# A nanobody interface with a putative pyridoxamine 5'-phosphate oxidase domain

Target, a putative pyridoxamine 5'-phosphate oxidase domain-containing protein from Acidimicrobiia: MSIPVDPSQLETQLKQFGYSAFLLTVRDDETSHVAHMTFRFENDSIYCPISKSAARNIAKRSKVVVLWPPYETDGYSMIVDAECVTEGEELKVTPKSGVLHRPAAPETPNELDCGSDCAPLGA

Starting nanobody: QVQLQESGGGLVQAGGSLRLSCAASGNTSDDYVMGWYRQAPGKEREFVAGIIFSNTDYADSVKGRFTISRDNAKNTVYLQMNSLKPEDTAVYYCAATHVLYGKTYWGQGTQVTVSS

A model of the two together, with the target as the first chain:
Amino acid sequence: MSIPVDPSQLETQLKQFGYSAFLLTVRDDETSHVAHMTFRFENDSIYCPISKSAARNIAKRSKVVVLWPPYETDGYSMIVDAECVTEGEELKVTPKSGVLHRPAAPETPNELDCGSDCAPLGA
Amino acid sequence: QVQLQESGGGLVQAGGSLRLSCAASGNTSDDYVMGWYRQAPGKEREFVAGIIFSNTDYADSVKGRFTISRDNAKNTVYLQMNSLKPEDTAVYYCAATHVLYGKTYWGQGTQVTVSS
């Protein structure tokens, strides 16, 4: 289940999710790089400290994802597609689109506690 | 704690329309995704539509026919159901799901029956 989040609503959602999130960039070999970053919000964009890996990746592939995981298993993730550029000693992340995402349907009060697919990673 | 009360269900002929209402107690504005789910006999409960702020999502089976909306002053969520089909026959449940924690509060449900 995915509900759109407009970039203009990002600040409101940041007040709920907080300012720590995962920045996903693409390496030269097309694998994903993931870093846990702390962001500040300014003028409808978010900013985090520059890192060598992220700066190298976005120089060639500026499309990135920022992921806020759910606080609990059944909560929503916030997933933001963005453009990322180096700006001074920071990365500037400009949101283009986003969603609140939840993989499992809610259950009735009498159902099992696990309301989502509960499979071990790599099983 | 959130309490939800659905209304507006009933019997309708195929091609007809109904409007469901869900009155909520407690503050559900920014912290909750409000939604409608349905359960037909012998089937699992399935998502129909959800809303937070002015942003909405729909199950593919209802896109273009159903519209979810919200009146924050009345703390009420609506489901306008148009072009109803016999396949839409189900008990419809209002739900409030906390964005961060996933805790879901359910209404008692309202029956919608679409005759051919």

The site spans the target's N-terminal strand (Met1 to Pro4), a helix bearing Thr12, Gln16 and Phe17, a loop from Tyr71 to Tyr76, and strand residues Leu100 and Arg102. The binder's CDR2 lies along the N-terminus, CDR1 approaches the helix, and CDR3 reaches between helix and loop.

All structures and outcomes here are computed, and none comes from an experiment. Numbering runs sequentially along each chain, without an antibody scheme. Mutations always refer to the binder, and each variant is built on and compared with the current lead, initially the starting nanobody.

## 1. p.Ser29Gly and p.Asp31Ser

With p.Ser29Gly and p.Asp31Ser in CDR1, predicted binding is essentially unchanged. Position 29 makes no lasting contact either way. Ser31 hydrogen-bonds to target Gln16, which Asp31 only grazes, but this is not enough to displace the lead.

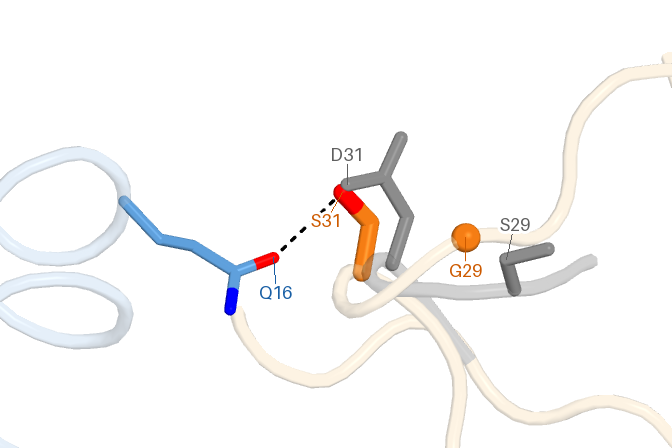
Mutations p.Asp31Ser and p.Ser29Gly with target Gln16, showing old side chains in gray, new ones in orange and target residues in blue. Only one of the repeated predictions is pictured each time, with dashes for its possible hydrogen bonds; the text counts only contacts that most of the models share.

## 2. p.Asp57Glu and p.Leu100Phe

Combining p.Asp57Glu (CDR2) with p.Leu100Phe (CDR3) is far inferior by the score, and no reliable binding arrangement emerges. In the lead, Asp57 hydrogen-bonds to the backbone of target Ser2, while binder Leu100 nestles against target Gln16, Phe17 and Tyr71. Either larger replacement could disturb a close fit.

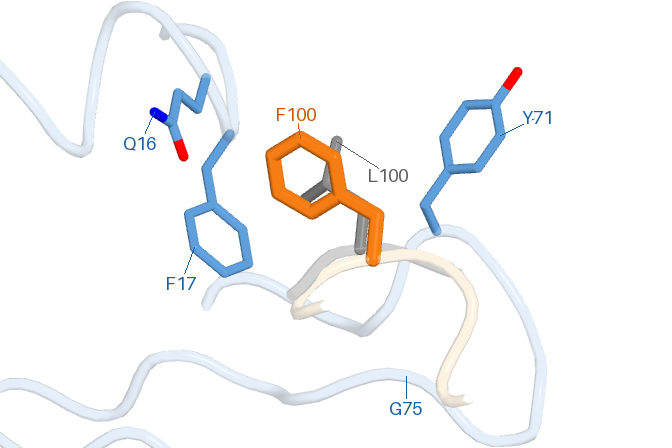
Mutation p.Leu100Phe with target Gln16, Phe17, Tyr71 and Gly75.

## 3. p.Asp57Leu, p.Leu100Phe and p.Gly102Lys

The variant carrying p.Asp57Leu, p.Leu100Phe and p.Gly102Lys comes out far behind in the prediction, with its placement uncertain. Leucine cannot form the side-chain hydrogen bond of Asp57. Lysine adds bulk and charge where CDR3's Gly102 skims target Asp74, Gly75 and Arg102. The individual effects cannot be separated.

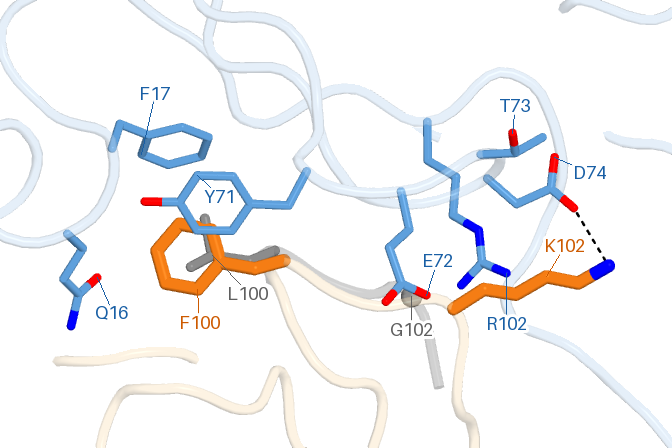
Mutations p.Leu100Phe and p.Gly102Lys with target Phe17, Tyr71, Asp74 and Arg102.

## 4. p.Asn55Leu and p.Thr97Tyr

The pair p.Asn55Leu (CDR2) and p.Thr97Tyr (CDR3) is about level with the current lead by the score. Tyr97 keeps threonine's contact with target Tyr76, reaches Arg102 and hydrogen-bonds to the Asp74 backbone. Leu55 still touches target Pro4 but lacks asparagine's hydrogen bonds to that residue's backbone and to Gln9. The binder shifts, losing contacts with target Met1 and Ile3, so gains and losses may cancel.

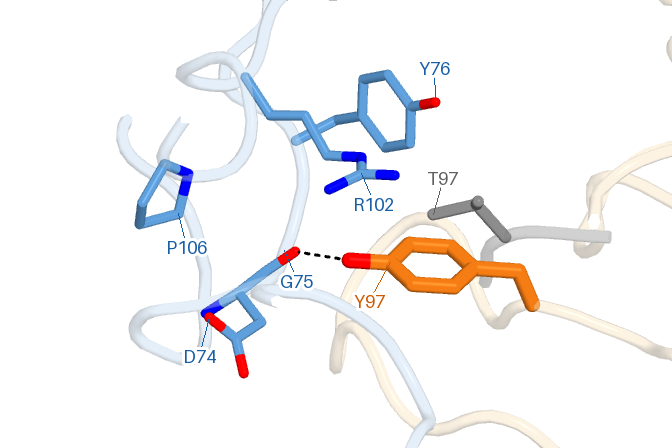
Mutation p.Thr97Tyr with target Asp74, Tyr76 and Arg102.

## 5. p.Ser29Gly

On its own, p.Ser29Gly leaves predicted binding about the same. Neither residue engages the target steadily, so this side chain appears dispensable. The starting nanobody remains the lead.

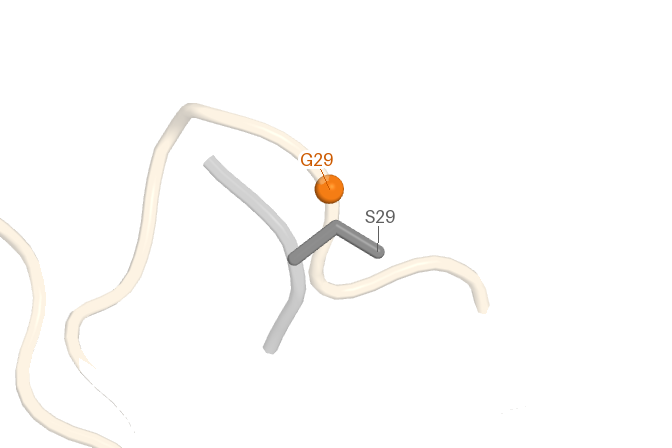
Mutation p.Ser29Gly, with no target residue near enough to draw.

## 6. p.Asp31Glu, p.Asp57Arg and p.Gly102Tyr

Under p.Asp31Glu, p.Asp57Arg and p.Gly102Tyr, the modelled interface deteriorates sharply and no dependable complex is obtained. Glu31 lengthens a marginal contact residue, Arg57 reverses the charge beside the target's N-terminus, and Tyr102 puts a ring where there was no side chain. The last two are plausible causes, though neither is isolated.

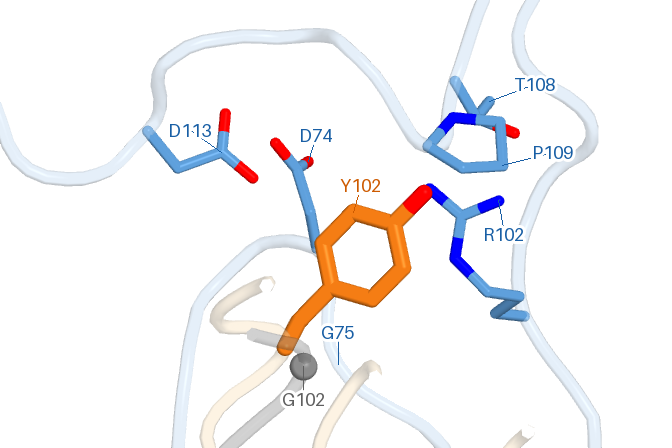
Mutation p.Gly102Tyr with target Asp74, Gly75 and Arg102.

## 7. p.Phe53Tyr and p.Gly102Glu

Predicted binding is greatly reduced by p.Phe53Tyr with p.Gly102Glu, and the binder has no well-defined position. In the lead, CDR2's Phe53 rests on target Thr12; tyrosine adds a hydroxyl to that ring. Position 102 has now carried basic, aromatic and acidic residues in poor variants, hinting that space or backbone flexibility matters more than charge.

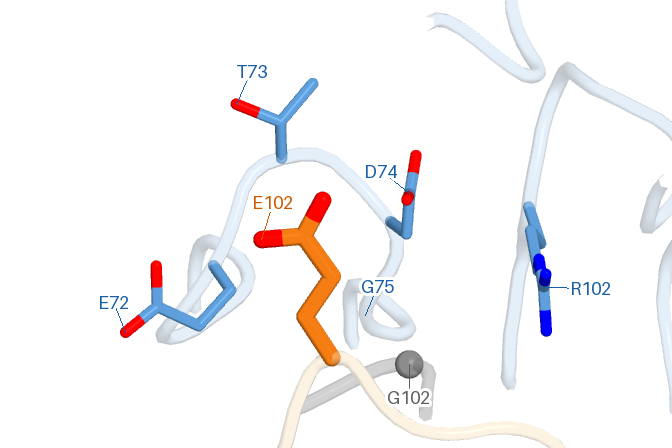
Mutation p.Gly102Glu, overlaid on the earlier design's pose, with target Asp74, Gly75 and Arg102.

## 8. p.Asp31Thr, p.Thr97Tyr and p.Val99Ile

With p.Asp31Thr, p.Thr97Tyr and p.Val99Ile, the variant comes out ahead in the prediction and becomes the current lead. Thr31 both touches and hydrogen-bonds to target Gln16. Tyr97 again spans target Asp74, Tyr76 and Arg102. In CDR3, Ile99 retains valine's backbone hydrogen bond with target Tyr76 and extends its packing from Phe17 to Tyr76 and Leu100.

The binder shifts, gaining helix contacts through Asp30 while losing contacts with target Met1 and Ile3. Fuller hydrophobic packing may help, but the gain belongs to the three mutations together.

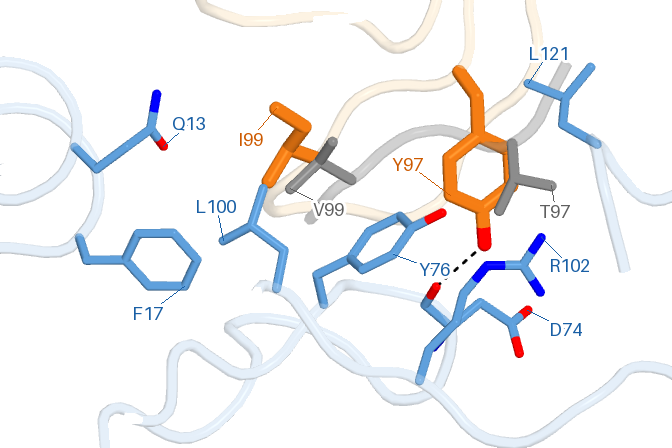
Mutations p.Val99Ile and p.Thr97Tyr with target Phe17, Asp74, Tyr76, Leu100 and Arg102.

## 9. p.Tyr97Phe and p.Gly102Arg

Introducing p.Tyr97Phe and p.Gly102Arg puts the variant far behind in the prediction, without a credible pose. Phenylalanine lacks the hydroxyl that presumably bonds to the target's Asp74 backbone. Because binder position 102 also grows, the hydroxyl's worth remains unknown.

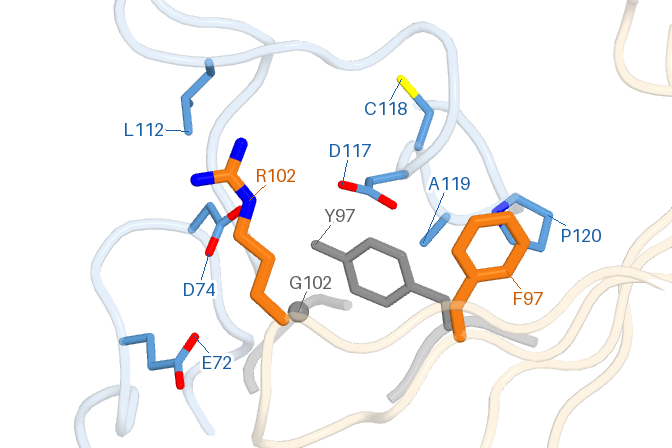
Mutations p.Tyr97Phe and p.Gly102Arg with target Glu72, Asp74 and Asp117.

## 10. p.Ala95Leu, p.Tyr101Asn and p.Gly102Tyr

The CDR3 mutations p.Ala95Leu, p.Tyr101Asn and p.Gly102Tyr are far inferior by the score and leave the docking unresolved. Ala95 has no lasting target contact, whereas Tyr101 lies against target Tyr71 and Glu72. Losing that ring, replacing the adjacent glycine, or both could unseat the loop.

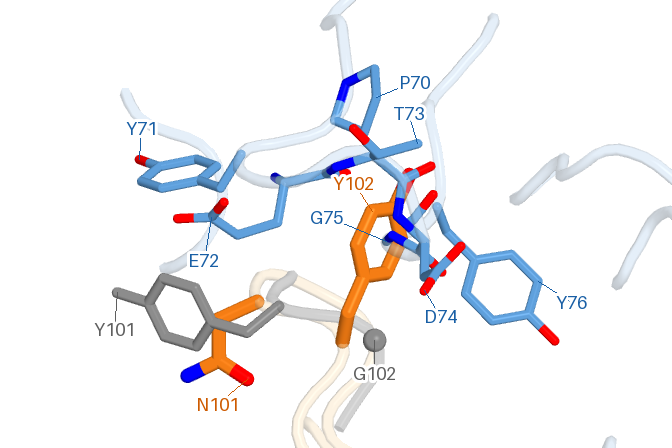
Mutations p.Gly102Tyr and p.Tyr101Asn, overlaid on the earlier design's pose, with target Tyr71, Glu72, Asp74 and Gly75.

## 11. p.Asn55Gly

With p.Asn55Gly alone, the modelled interface improves, and this variant takes over as the current lead. Asn55 by now only brushes target Ile3 and Pro4, as does Gly55, so local contacts do not explain the gain.

Glycine may instead let CDR2 settle differently. As the binder moves, its Val33 and Phe47 regain target Ile3 and Met1, and framework Tyr37 hydrogen-bonds to target Arg102. Some contacts with the helix and target Leu100 are given up.

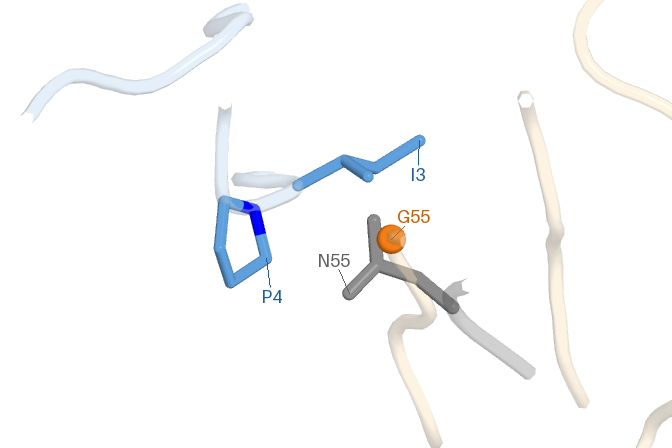
Mutation p.Asn55Gly with target Ile3 and Pro4.

## 12. p.Thr31Ser and p.Thr56Arg

Predicted binding is effectively unchanged by p.Thr31Ser and p.Thr56Arg, and neither is retained. Serine restores the hydrogen bond to target Gln16 that Thr31 no longer makes. CDR2's Arg56, like threonine, stays at the fringe of the target's N-terminal strand.

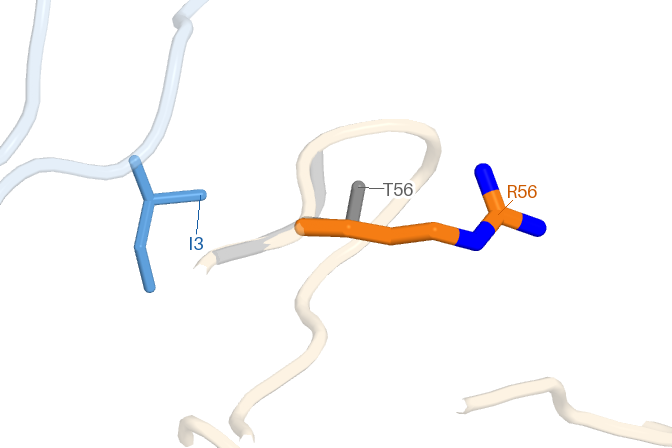
Mutation p.Thr56Arg with target Ile3.

## 13. p.Val33Phe, p.Ile52Gln and p.Asp57Phe

The modelled interface deteriorates severely with p.Val33Phe, p.Ile52Gln and p.Asp57Phe, which yield no trustworthy pose. In the lead, Val33 and Ile52 flank target Ile3 and also touch Tyr76 and Leu100, respectively. A bulky ring and a polar amide may suit this hydrophobic patch poorly, and Phe57 cannot keep the side-chain hydrogen bond to target Ser2.

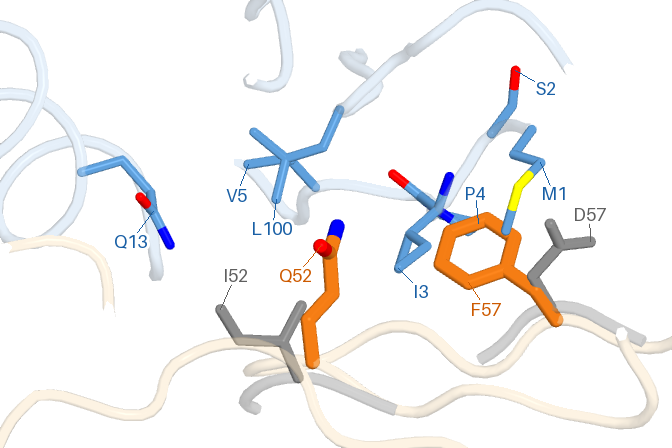
Mutations p.Ile52Gln and p.Asp57Phe, overlaid on the earlier design's pose, with target Ser2, Ile3 and Leu100.

## 14. p.Thr31Ser and p.Phe53Leu

Together, p.Thr31Ser and p.Phe53Leu are superior by the score and form the new lead. Ser31 hydrogen-bonds to target Gln16, which Ile99 now also touches. Leu53 keeps phenylalanine's contacts with target Gln9 and Thr12 and adds Gln13, perhaps because a branched chain follows the helix better than a flat ring. Ser31 appears in two neutral variants, which points toward Leu53, although leucine is not tested alone.

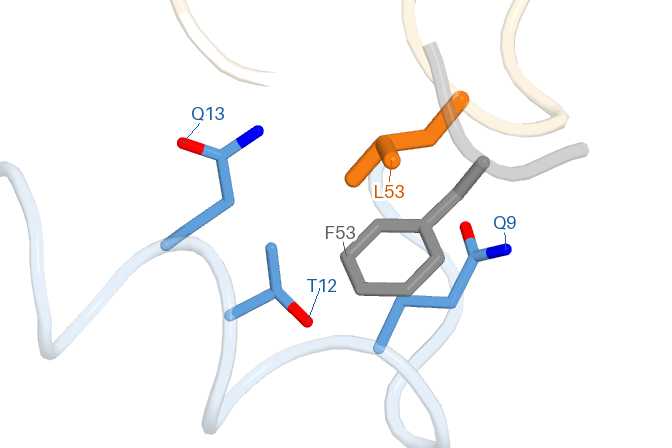
Mutation p.Phe53Leu with target Gln9, Thr12 and Gln13.

## 15. p.Gly55Val and p.Gly102Arg

After p.Gly55Val and p.Gly102Arg, predicted binding is strongly reduced and the complex is poorly defined. Both glycines have only glancing target contacts in the lead. Position 55 accepts leucine in variant 4, while every variant altering binder Gly102 fares badly, making Arg102 on the binder the likelier cause.

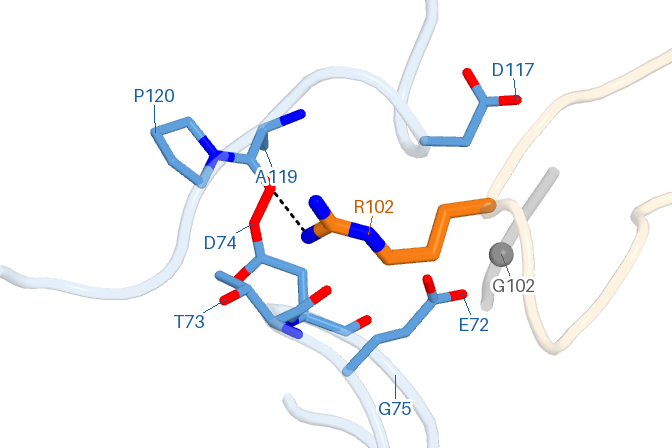
Mutation p.Gly102Arg with target Glu72, Asp74 and Gly75.

## 16. p.Ser31Pro and p.Tyr97Pro

The variant with p.Ser31Pro and p.Tyr97Pro comes out far behind in the prediction. Pro31 still touches target Gln16, and Pro97 target Tyr76 and Arg102, but the hydrogen bonds to Gln16 and Asp74 disappear and the binder shifts. Both the missing bonds and proline's rigid backbone could contribute.

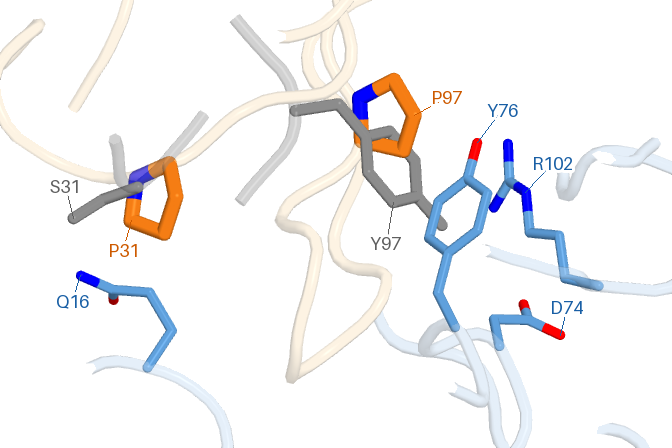
Mutations p.Tyr97Pro and p.Ser31Pro with target Gln16, Asp74, Tyr76 and Arg102.

## The final design

Variant 14 is the best overall, with a confidently modelled interface and predicted binding far better than the start. It carries p.Asp31Ser, p.Phe53Leu, p.Asn55Gly, p.Thr97Tyr and p.Val99Ile.

Final nanobody: QVQLQESGGGLVQAGGSLRLSCAASGNTSDSYVMGWYRQAPGKEREFVAGIILSGTDYADSVKGRFTISRDNAKNTVYLQMNSLKPEDTAVYYCAAYHILYGKTYWGQGTQVTVSS

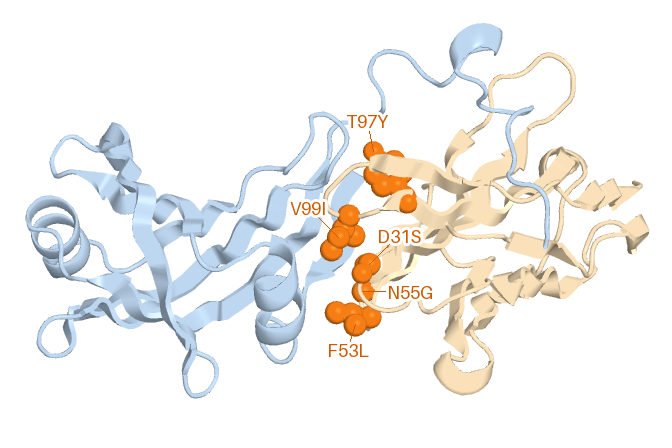
The final complex, with the target in pale blue, the binder in pale orange and side chains that differ from the start as orange spheres.

## What the predictions favor

At the core, the predictions favor a CDR3 with Tyr97 reaching target Asp74, Tyr76 and Arg102, aliphatic Ile99 and Leu100 between the target's helix and loop, and aromatic Tyr101 against target Tyr71 and Glu72. Backbone hydrogen bonds from binder positions 99 and 100 secure this segment.

Along the target helix, they favor Leu53 and a small hydroxyl residue at 31 facing Gln16. Near the target's N-terminus, they favor hydrophobic Val33 and Ile52, glycine at 55, and retaining Asp57. Positions 29 and 56 appear tolerant.

The changes to avoid are replacing binder Gly102 or Asp57, phenylalanine at 100, and prolines at 31 and 97. Each occurs only alongside other mutations, so these cautions rest on association, with the most repeated evidence at Gly102.